A binder for this site on the host attachment protein from Alphaproteobacteria faces a mixed chemical problem. The surface combines a short strand, an arginine-rich loop and a helix on which charged and nonpolar side chains sit side by side, and one small fold has to suit all three. Every structure and outcome here is computed, and none has been checked by experiment.

The target sequence is: MKIYGNCLVLVADGERARLFEERRRAGPLAEVSSQLGDLSPSGPMSSRHSGRVFDRFGHGSHTTGGPGPREKRERAFIKRLAERIDAIAASGDFDELVVMAPPHALGQLRQAFKAGTARRLTAAEPHNRLDCLPEEIAAVLRDLRLRSDATD

The starting design, a 93-residue minibinder, is: MLVVRADTRRAALEVYEALANLMDQLGGGAEELDLANDSYLAWRERGDSLDAQIVVRKGRVVVYLRIRDDDGRLSVDDARDLARALARRAANQ

Here is the predicted structure of the unmutated complex.
Amino acid sequence: MKIYGNCLVLVADGERARLFEERRRAGPLAEVSSQLGDLSPSGPMSSRHSGRVFDRFGHGSHTTGGPGPREKRERAFIKRLAERIDAIAASGDFDELVVMAPPHALGQLRQAFKAGTARRLTAAEPHNRLDCLPEEIAAVLRDLRLRSDATD
Amino acid sequence: MLVVRADTRRAALEVYEALANLMDQLGGGAEELDLANDSYLAWRERGDSLDAQIVVRKGRVVVYLRIRDDDGRLSVDDARDLARALARRAANQ
Repeated sequence: MKIYGNCLVLVADGERARLFEERRRAGPLAEVSSQLGDLSPSGPMSSRHSGRVFDRFGHGSHTTGGPGPREKRERAFIKRLAERIDAIAASGDFDELVVMAPPHALGQLRQAFKAGTARRLTAAEPHNRLDCLPEEIAAVLRDLRLRSDATD
Repeated sequence: MLVVRADTRRAALEVYEALANLMDQLGGGAEELDLANDSYLAWRERGDSLDAQIVVRKGRVVVYLRIRDDDGRLSVDDARDLARALARRAANQ
């Protein structure tokens, strides 16, 4: 007996990600975000918690160009996220990937995915869907697939 | 056998989804057929009993078929063959 494989739906931006599993095509989505593990950036500058000692240097004014700490954190987050999805793909646990993310994050993910993951990517939604209910994510997935049917 | 012709492809897909989700409640085996736009077979075996259900969507049309046999006359392989035949016929509509 062979059950066709799972679809994973990755919902992300540059800071957060959620992951859903569709165990059969057009079936209910189950959130499996725990499979992404800890994607928190490590070693950020202490900008977030520390009003303490070191603020008045003028050093980090960054009056000149170059990517700021936020952009670097986002790139690092996307790289770790893609590596996690690649690891899941290498285990052979899914046949199809759908990504829902704003265009910049989506482009970064496409560049970061290895060939095994990229081969499984069948559709993408270029919008941030992180605040959607699972039912709303299912509706987006349905629309993406109906557009694919139109090539008949 | 139930045949539904919905007003839109989205409505037909929603009918397909509802039927397929109900079919998951059989608690036995299941198989996607990868024919037509969407197709799904689910079954449950107990002793000589087989309950098999098939749902297929092509465009705006959804076809649902249930097969019951309590006498050991049909196997899951027979249900697969019927499901594939149904999916091919629906794809040719």

Substitutions are always in the binder. Each design is made from, and compared with, the baseline: the best design so far.

What happens with asparagine in place of Glu32 and glycine in place of Asp34? Glu32, on the binder's second strand, rests against target Tyr4, Arg24 and Arg25 and hydrogen-bonds to the Arg25 backbone. Asp34, in a loop, has no lasting target contact.

Result: The design outperforms the start in silico and becomes the baseline. Asn32 pairs backbone to backbone with target Tyr4 and hydrogen-bonds to the main chain of Tyr4, Gly5, Arg23 and Arg25, while Gly34 stays out of contact. A short amide that both donates and accepts hydrogen bonds plausibly suits this exposed backbone, though the two substitutions share the credit.

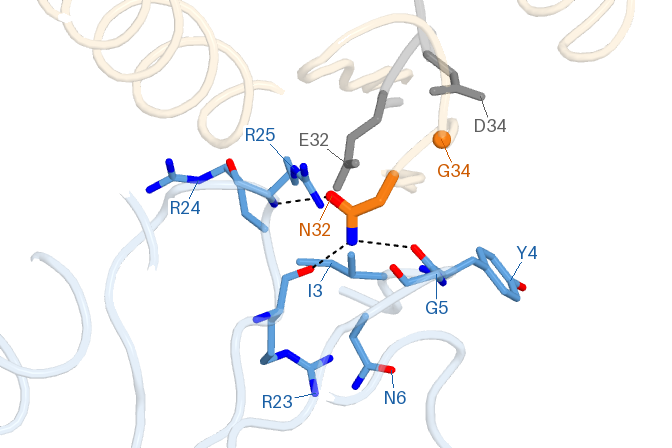
Asn32 and Gly34 replace Glu32 and Asp34, shown with target Tyr4, Gly5 and Arg23 to Arg25; old side chains are gray, new ones orange and target residues blue. Each close-up shows one of several predicted models, with close polar atoms joined by dashes; the discussion ignores those that don't recur across predictions.

How does the binder fare with tyrosine in place of Asn21? This residue on the first helix touches and hydrogen-bonds to target Arg24.

Result: The modelled interface improves, and Tyr21 is carried forward. The hydrogen bond is gone, but tyrosine lies against Arg24. An aromatic ring probably offers the long arginine side chain a broader surface than asparagine does.

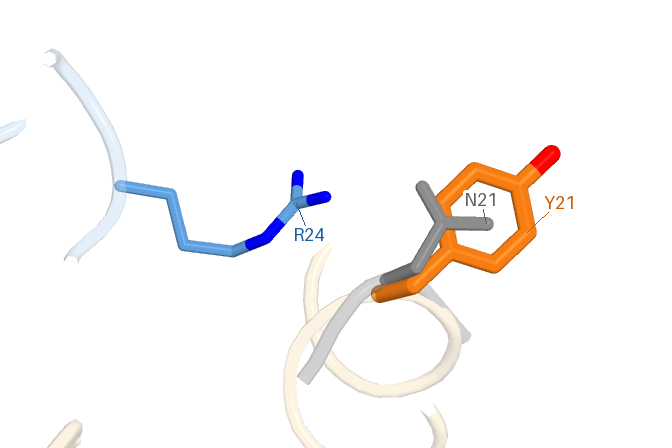
Tyrosine in place of Asn21, beside target Arg24.

What follows from glutamate in place of Asn32, restoring the original residue? Asn32 bonds to the backbone of both the target's strand and its arginine loop.

Result: The design underperforms badly in silico, with no reliable binding arrangement predicted. Glutamate is longer and its side chain cannot donate hydrogen bonds, which may explain the loss. The starting design accommodates it, however, so the cost apparently depends on the surrounding sequence.

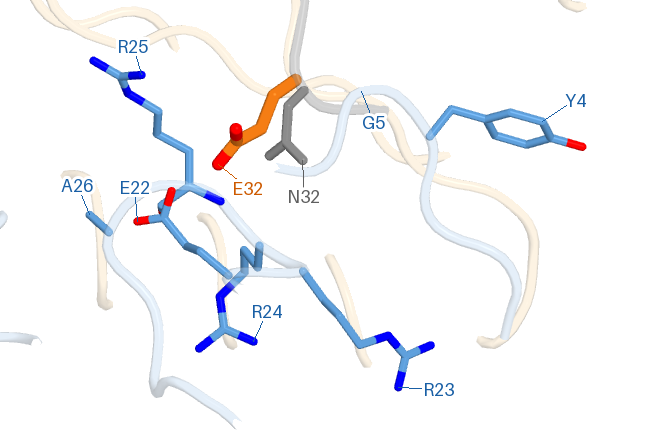
Glutamate in place of Asn32, overlaid on the baseline pose near target Tyr4, Gly5 and Arg23 to Arg25.

What is the effect of tyrosine in place of Arg57? From the binder's fourth strand, this arginine forms a salt bridge with target Asp149.

Result: The modelled interface deteriorates sharply, and the binder cannot be placed with confidence. Neutral tyrosine cannot supply the salt bridge, suggesting that positive charge matters here.

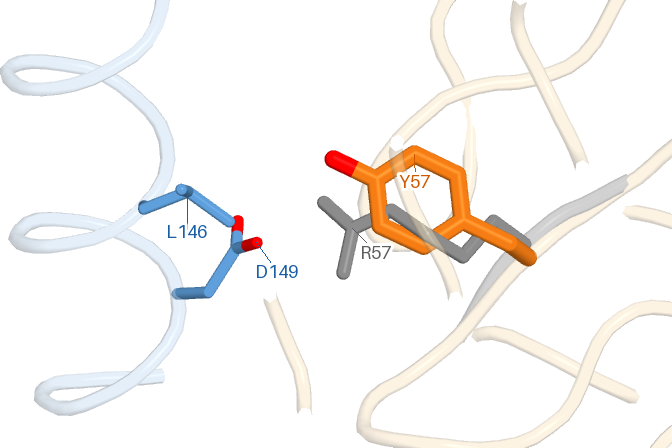
Tyrosine in place of Arg57, overlaid on the baseline pose with target Leu146 and Asp149.

What about methionine in place of Arg9? In the baseline, this first-helix residue touches target Leu146 and Ala150 and hydrogen-bonds to the Leu146 backbone.

Result: This design outperforms the baseline in silico and replaces it. Met9 gives up the hydrogen bond and settles against target Leu146, Asp149 and Ala150. A flexible, uncharged side chain likely suits this largely nonpolar patch, enough to offset binder Asp38 now lying near the like-charged Asp149.

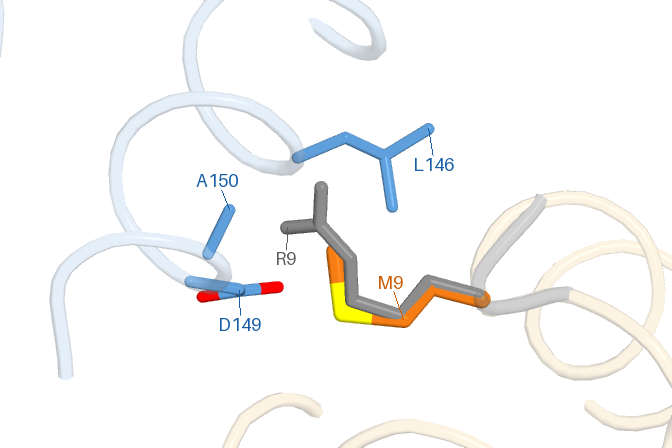
Methionine in place of Arg9, with target Leu146, Asp149 and Ala150.

How do asparagine in place of Glu31 and valine in place of Leu65 fare together? Glu31 leans on target Tyr4, while Leu65, on the fifth strand, has no persistent target contact.

Result: The modelled interface deteriorates, so the baseline stands. The binder shifts, and Asn31 hydrogen-bonds to the backbone of target Arg23 and Arg25; Val65 remains uninvolved. Binder Ala30 loses its backbone bond to target Lys2, Tyr21 leaves target Arg24, and Asp24 no longer touches target Met1. These losses may outweigh the new bonds.

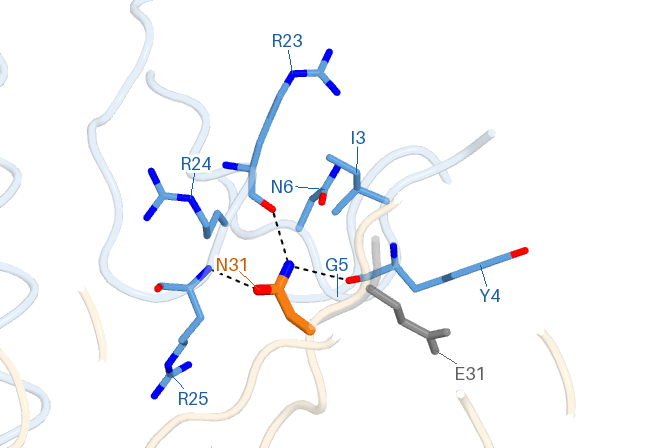
Asparagine in place of Glu31, with target Tyr4, Gly5 and Arg23 to Arg25.

What comes of lysine in place of Ala30 with aspartate in place of Asn32? Ala30 touches target Met1 and Ile3 and pairs with the backbone of Lys2 and Tyr4. Asn32 continues that pairing and reaches the arginine loop.

Result: In silico the pair underperforms severely, yielding no dependable pose. Lysine may crowd the strand pairing, and aspartate lacks asparagine's side-chain donor, but either substitution could be responsible.

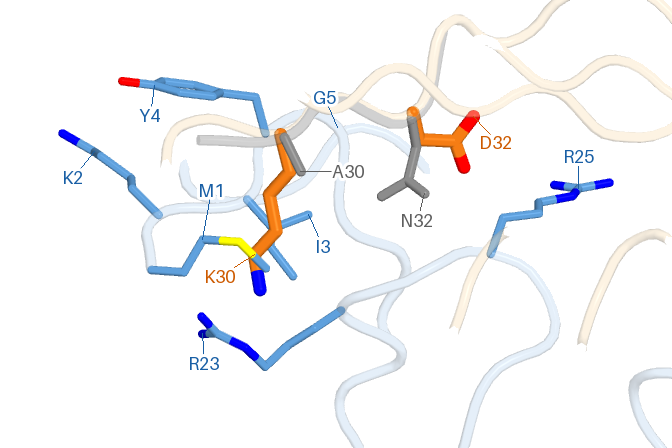
Lys30 and Asp32 replace Ala30 and Asn32, overlaid on the baseline pose near target Met1 to Gly5, Arg23 and Arg25.

What if the binder has glutamate in place of Asn32 and methionine in place of Leu41? Asn32 links the target's strand and loop; Leu41, on the third strand, makes no regular target contact.

Result: The modelled interface deteriorates drastically, leaving the binder's position uncertain. Glutamate alone had this effect earlier, so it is the likely cause, and Met41 provides no rescue.

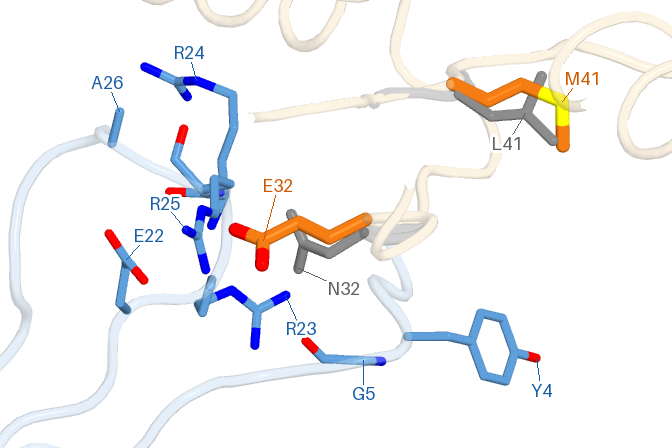
Glu32 and Met41 replace Asn32 and Leu41, overlaid on the baseline pose near target Tyr4, Gly5 and Arg23 to Arg25.

How does the design respond to tryptophan in place of Asp24 and histidine in place of Glu31? Binder Asp24, on the first helix, touches target Met1 and forms a salt bridge with target Arg24. Glu31 contacts target Tyr4.

Result: It underperforms the baseline by a wide margin in silico, and no convincing complex emerges. Trading a salt bridge for a bulky ring could be costly, as could disturbing the paired strand; the effects cannot be separated.

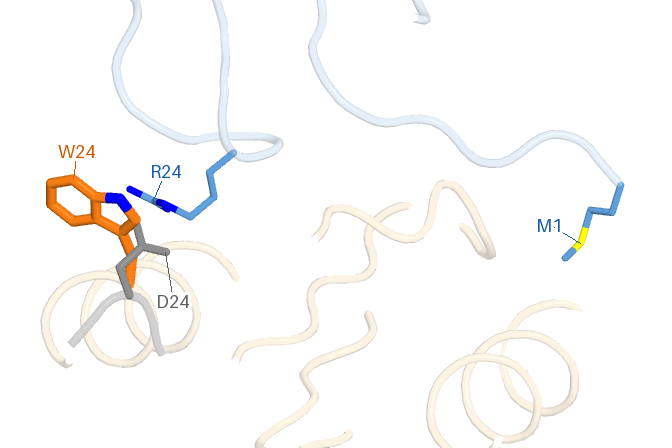
Tryptophan in place of Asp24, with target Met1 and Arg24.

What happens with methionine in place of Gly27 and leucine in place of Tyr40? Binder Gly27, in a loop, only grazes target Met1, and Tyr40, on the third strand, lies against target Arg24.

Result: The modelled interface deteriorates. Met27 finds no steady partner, while Leu40 still touches Arg24. Binder Glu17 switches its salt bridge from target Arg24 to Arg142, and binder Ala20 and Tyr16 lose contact with target Arg24 and Arg25, respectively. The hold on the loop seems to loosen, though neither substitution is tested alone.

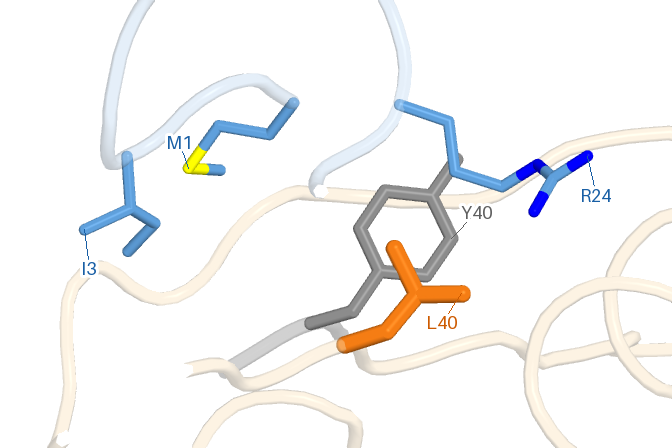
Leucine in place of Tyr40, with target Met1, Ile3 and Arg24.

What does asparagine in place of Glu31 do by itself? The glutamate's contact is with target Tyr4.

Result: The design underperforms in silico. Asn31 makes the backbone bonds to target Tyr4, Gly5, Arg23 and Arg25 that Asn32 makes in the baseline, while binder Ala30, Tyr21 and Asp24 again lose contacts. This suggests that a second asparagine competes for the same spot and pulls the strand out of register.

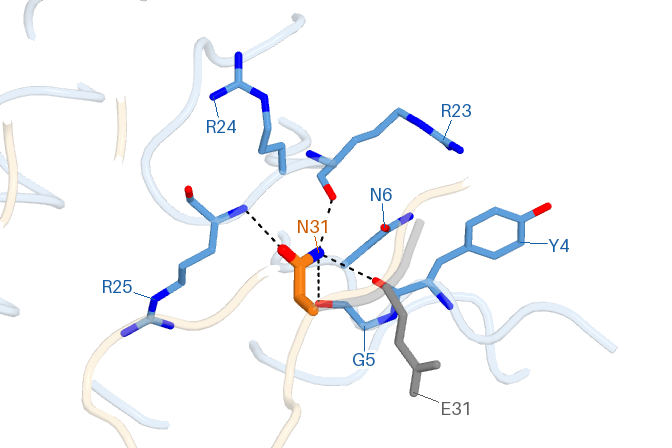
Asparagine in place of Glu31, near target Tyr4, Gly5 and Arg23 to Arg25.

What is the consequence of arginine in place of Leu13? This first-helix leucine nestles against target Arg142 and Leu146.

Result: The modelled interface deteriorates so far that no pose can be trusted. Arginine would put charge into a nonpolar contact, next to the positive Arg142, which probably accounts for the loss.

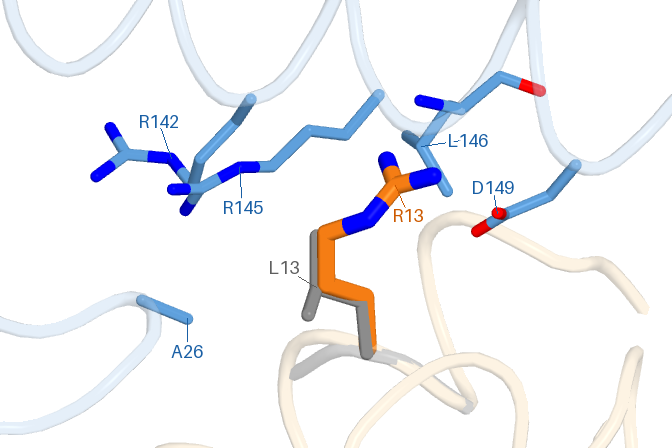
Arginine in place of Leu13, overlaid on the baseline pose with target Arg142, Arg145 and Leu146.

How do tyrosine in place of Glu17 and lysine in place of Tyr21 compare? Both original residues reach target Arg24 from the first helix, Glu17 through a salt bridge and Tyr21 through packing.

Result: Together they underperform in silico. Tyr17 hydrogen-bonds to Arg24 and touches target Ala26 and Gly27, and Lys21 still meets Arg24, but binder Tyr16 and Ala20 lose contacts with the loop. Removing an acid and adding a base beside an arginine is probably unfavorable, although the blame cannot be divided.

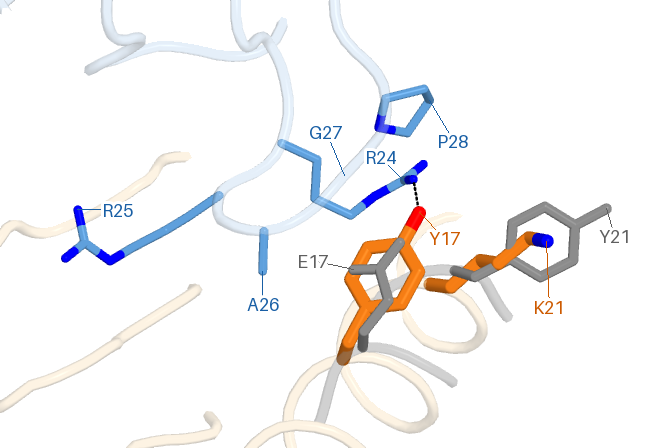
Tyr17 and Lys21 replace Glu17 and Tyr21, with target Arg24 to Pro28.

What does valine in place of Leu65 do alone? The leucine has no sustained contact with the target.

Result: The modelled interface is essentially unchanged, and the baseline keeps leucine. Val65 also stays clear of the target, which points to Asn31 as the cause of their earlier joint decline.

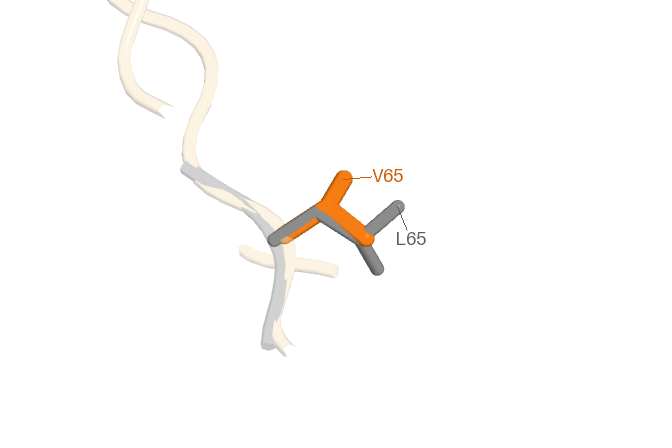
Valine in place of Leu65, with no target residue close enough to draw.

What about phenylalanine in place of Glu31 with glutamate in place of Asn32? Both original residues engage target Tyr4, and Asn32 also binds the loop's backbone.

Result: The design underperforms heavily in silico and has no well-defined placement. This matches the other designs that exchange Asn32 for glutamate, so little can be learned about Phe31.

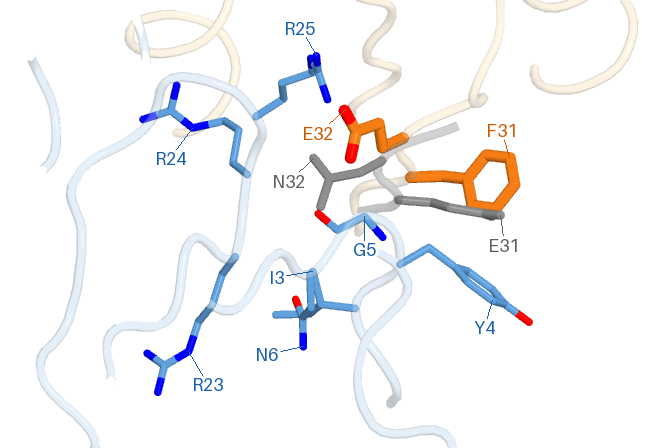
Phe31 and Glu32 replace Glu31 and Asn32, near target Tyr4, Gly5 and Arg23 to Arg25.

How does arginine in place of Ala18 affect the binder? This first-helix alanine has no stable target contact.

Result: The design performs about as well as the baseline in silico and is not adopted. Arg18 likewise finds no partner, and although binder Glu17 gains a contact with target Ala26, it brings no clear benefit.

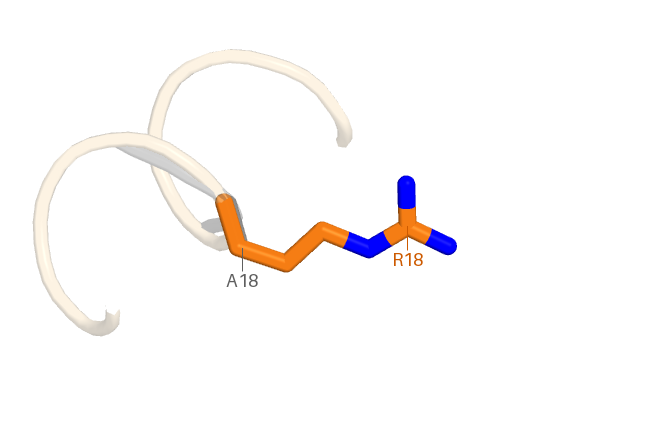
Arginine in place of Ala18, with no target residue within drawing range.

What follows from arginine in place of Ser39? This third-strand serine just brushes target Arg25.

Result: The modelled interface deteriorates greatly. Arg39 makes no steady contact; binder Tyr16 and Asn32 lose their packing on target Arg25, and binder Asn37 its hydrogen bond to target Asp149, despite a few gains elsewhere. Repulsion from Arg25 is possible, but the contacts do not fully explain so large a drop.

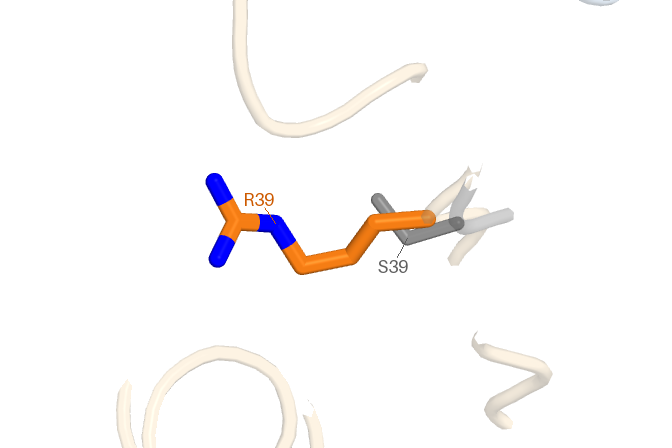
Arginine in place of Ser39, with no target residue near enough to show.

The best design overall carries Met9, Tyr21, Asn32 and Gly34. It far outperforms the start in silico, and its interface is predicted with confidence.

Its sequence is: MLVVRADTMRAALEVYEALAYLMDQLGGGAENLGLANDSYLAWRERGDSLDAQIVVRKGRVVVYLRIRDDDGRLSVDDARDLARALARRAANQ

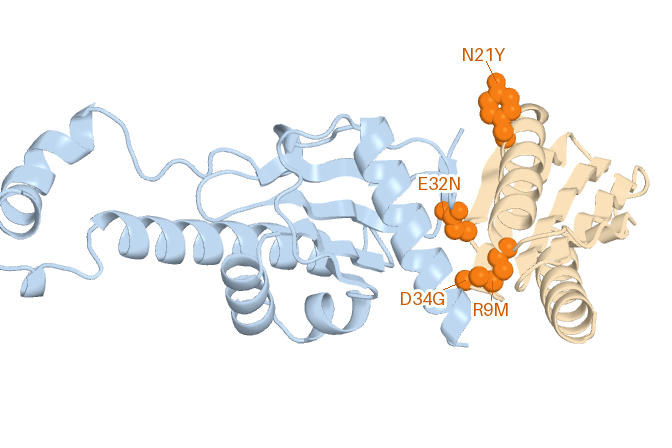
The final complex, with the target pale blue, the binder pale orange and side chains that differ from the start as orange spheres.

For this target, the predictions favor a binder strand paired with the backbone of target Lys2 and Tyr4, with a small residue at position 30 and asparagine at 32 bridging to the arginine loop. Around target Arg24, they favor an aromatic ring at binder position 21, in a setting that retains the acids Glu17 and Asp24 and the ring of Tyr40, though those three are only changed in combinations. Against the target's helix, they favor nonpolar side chains at binder positions 9 and 13 to cover Leu146, and arginine at 57 to pair with Asp149.

They disfavor exchanging binder Asn32 for an acid, adding a competing asparagine at 31, removing the charge at 57, or placing arginine at 13 or 39. Binder positions 18 and 65, away from the target, tolerate the substitutions tried without predicted gain.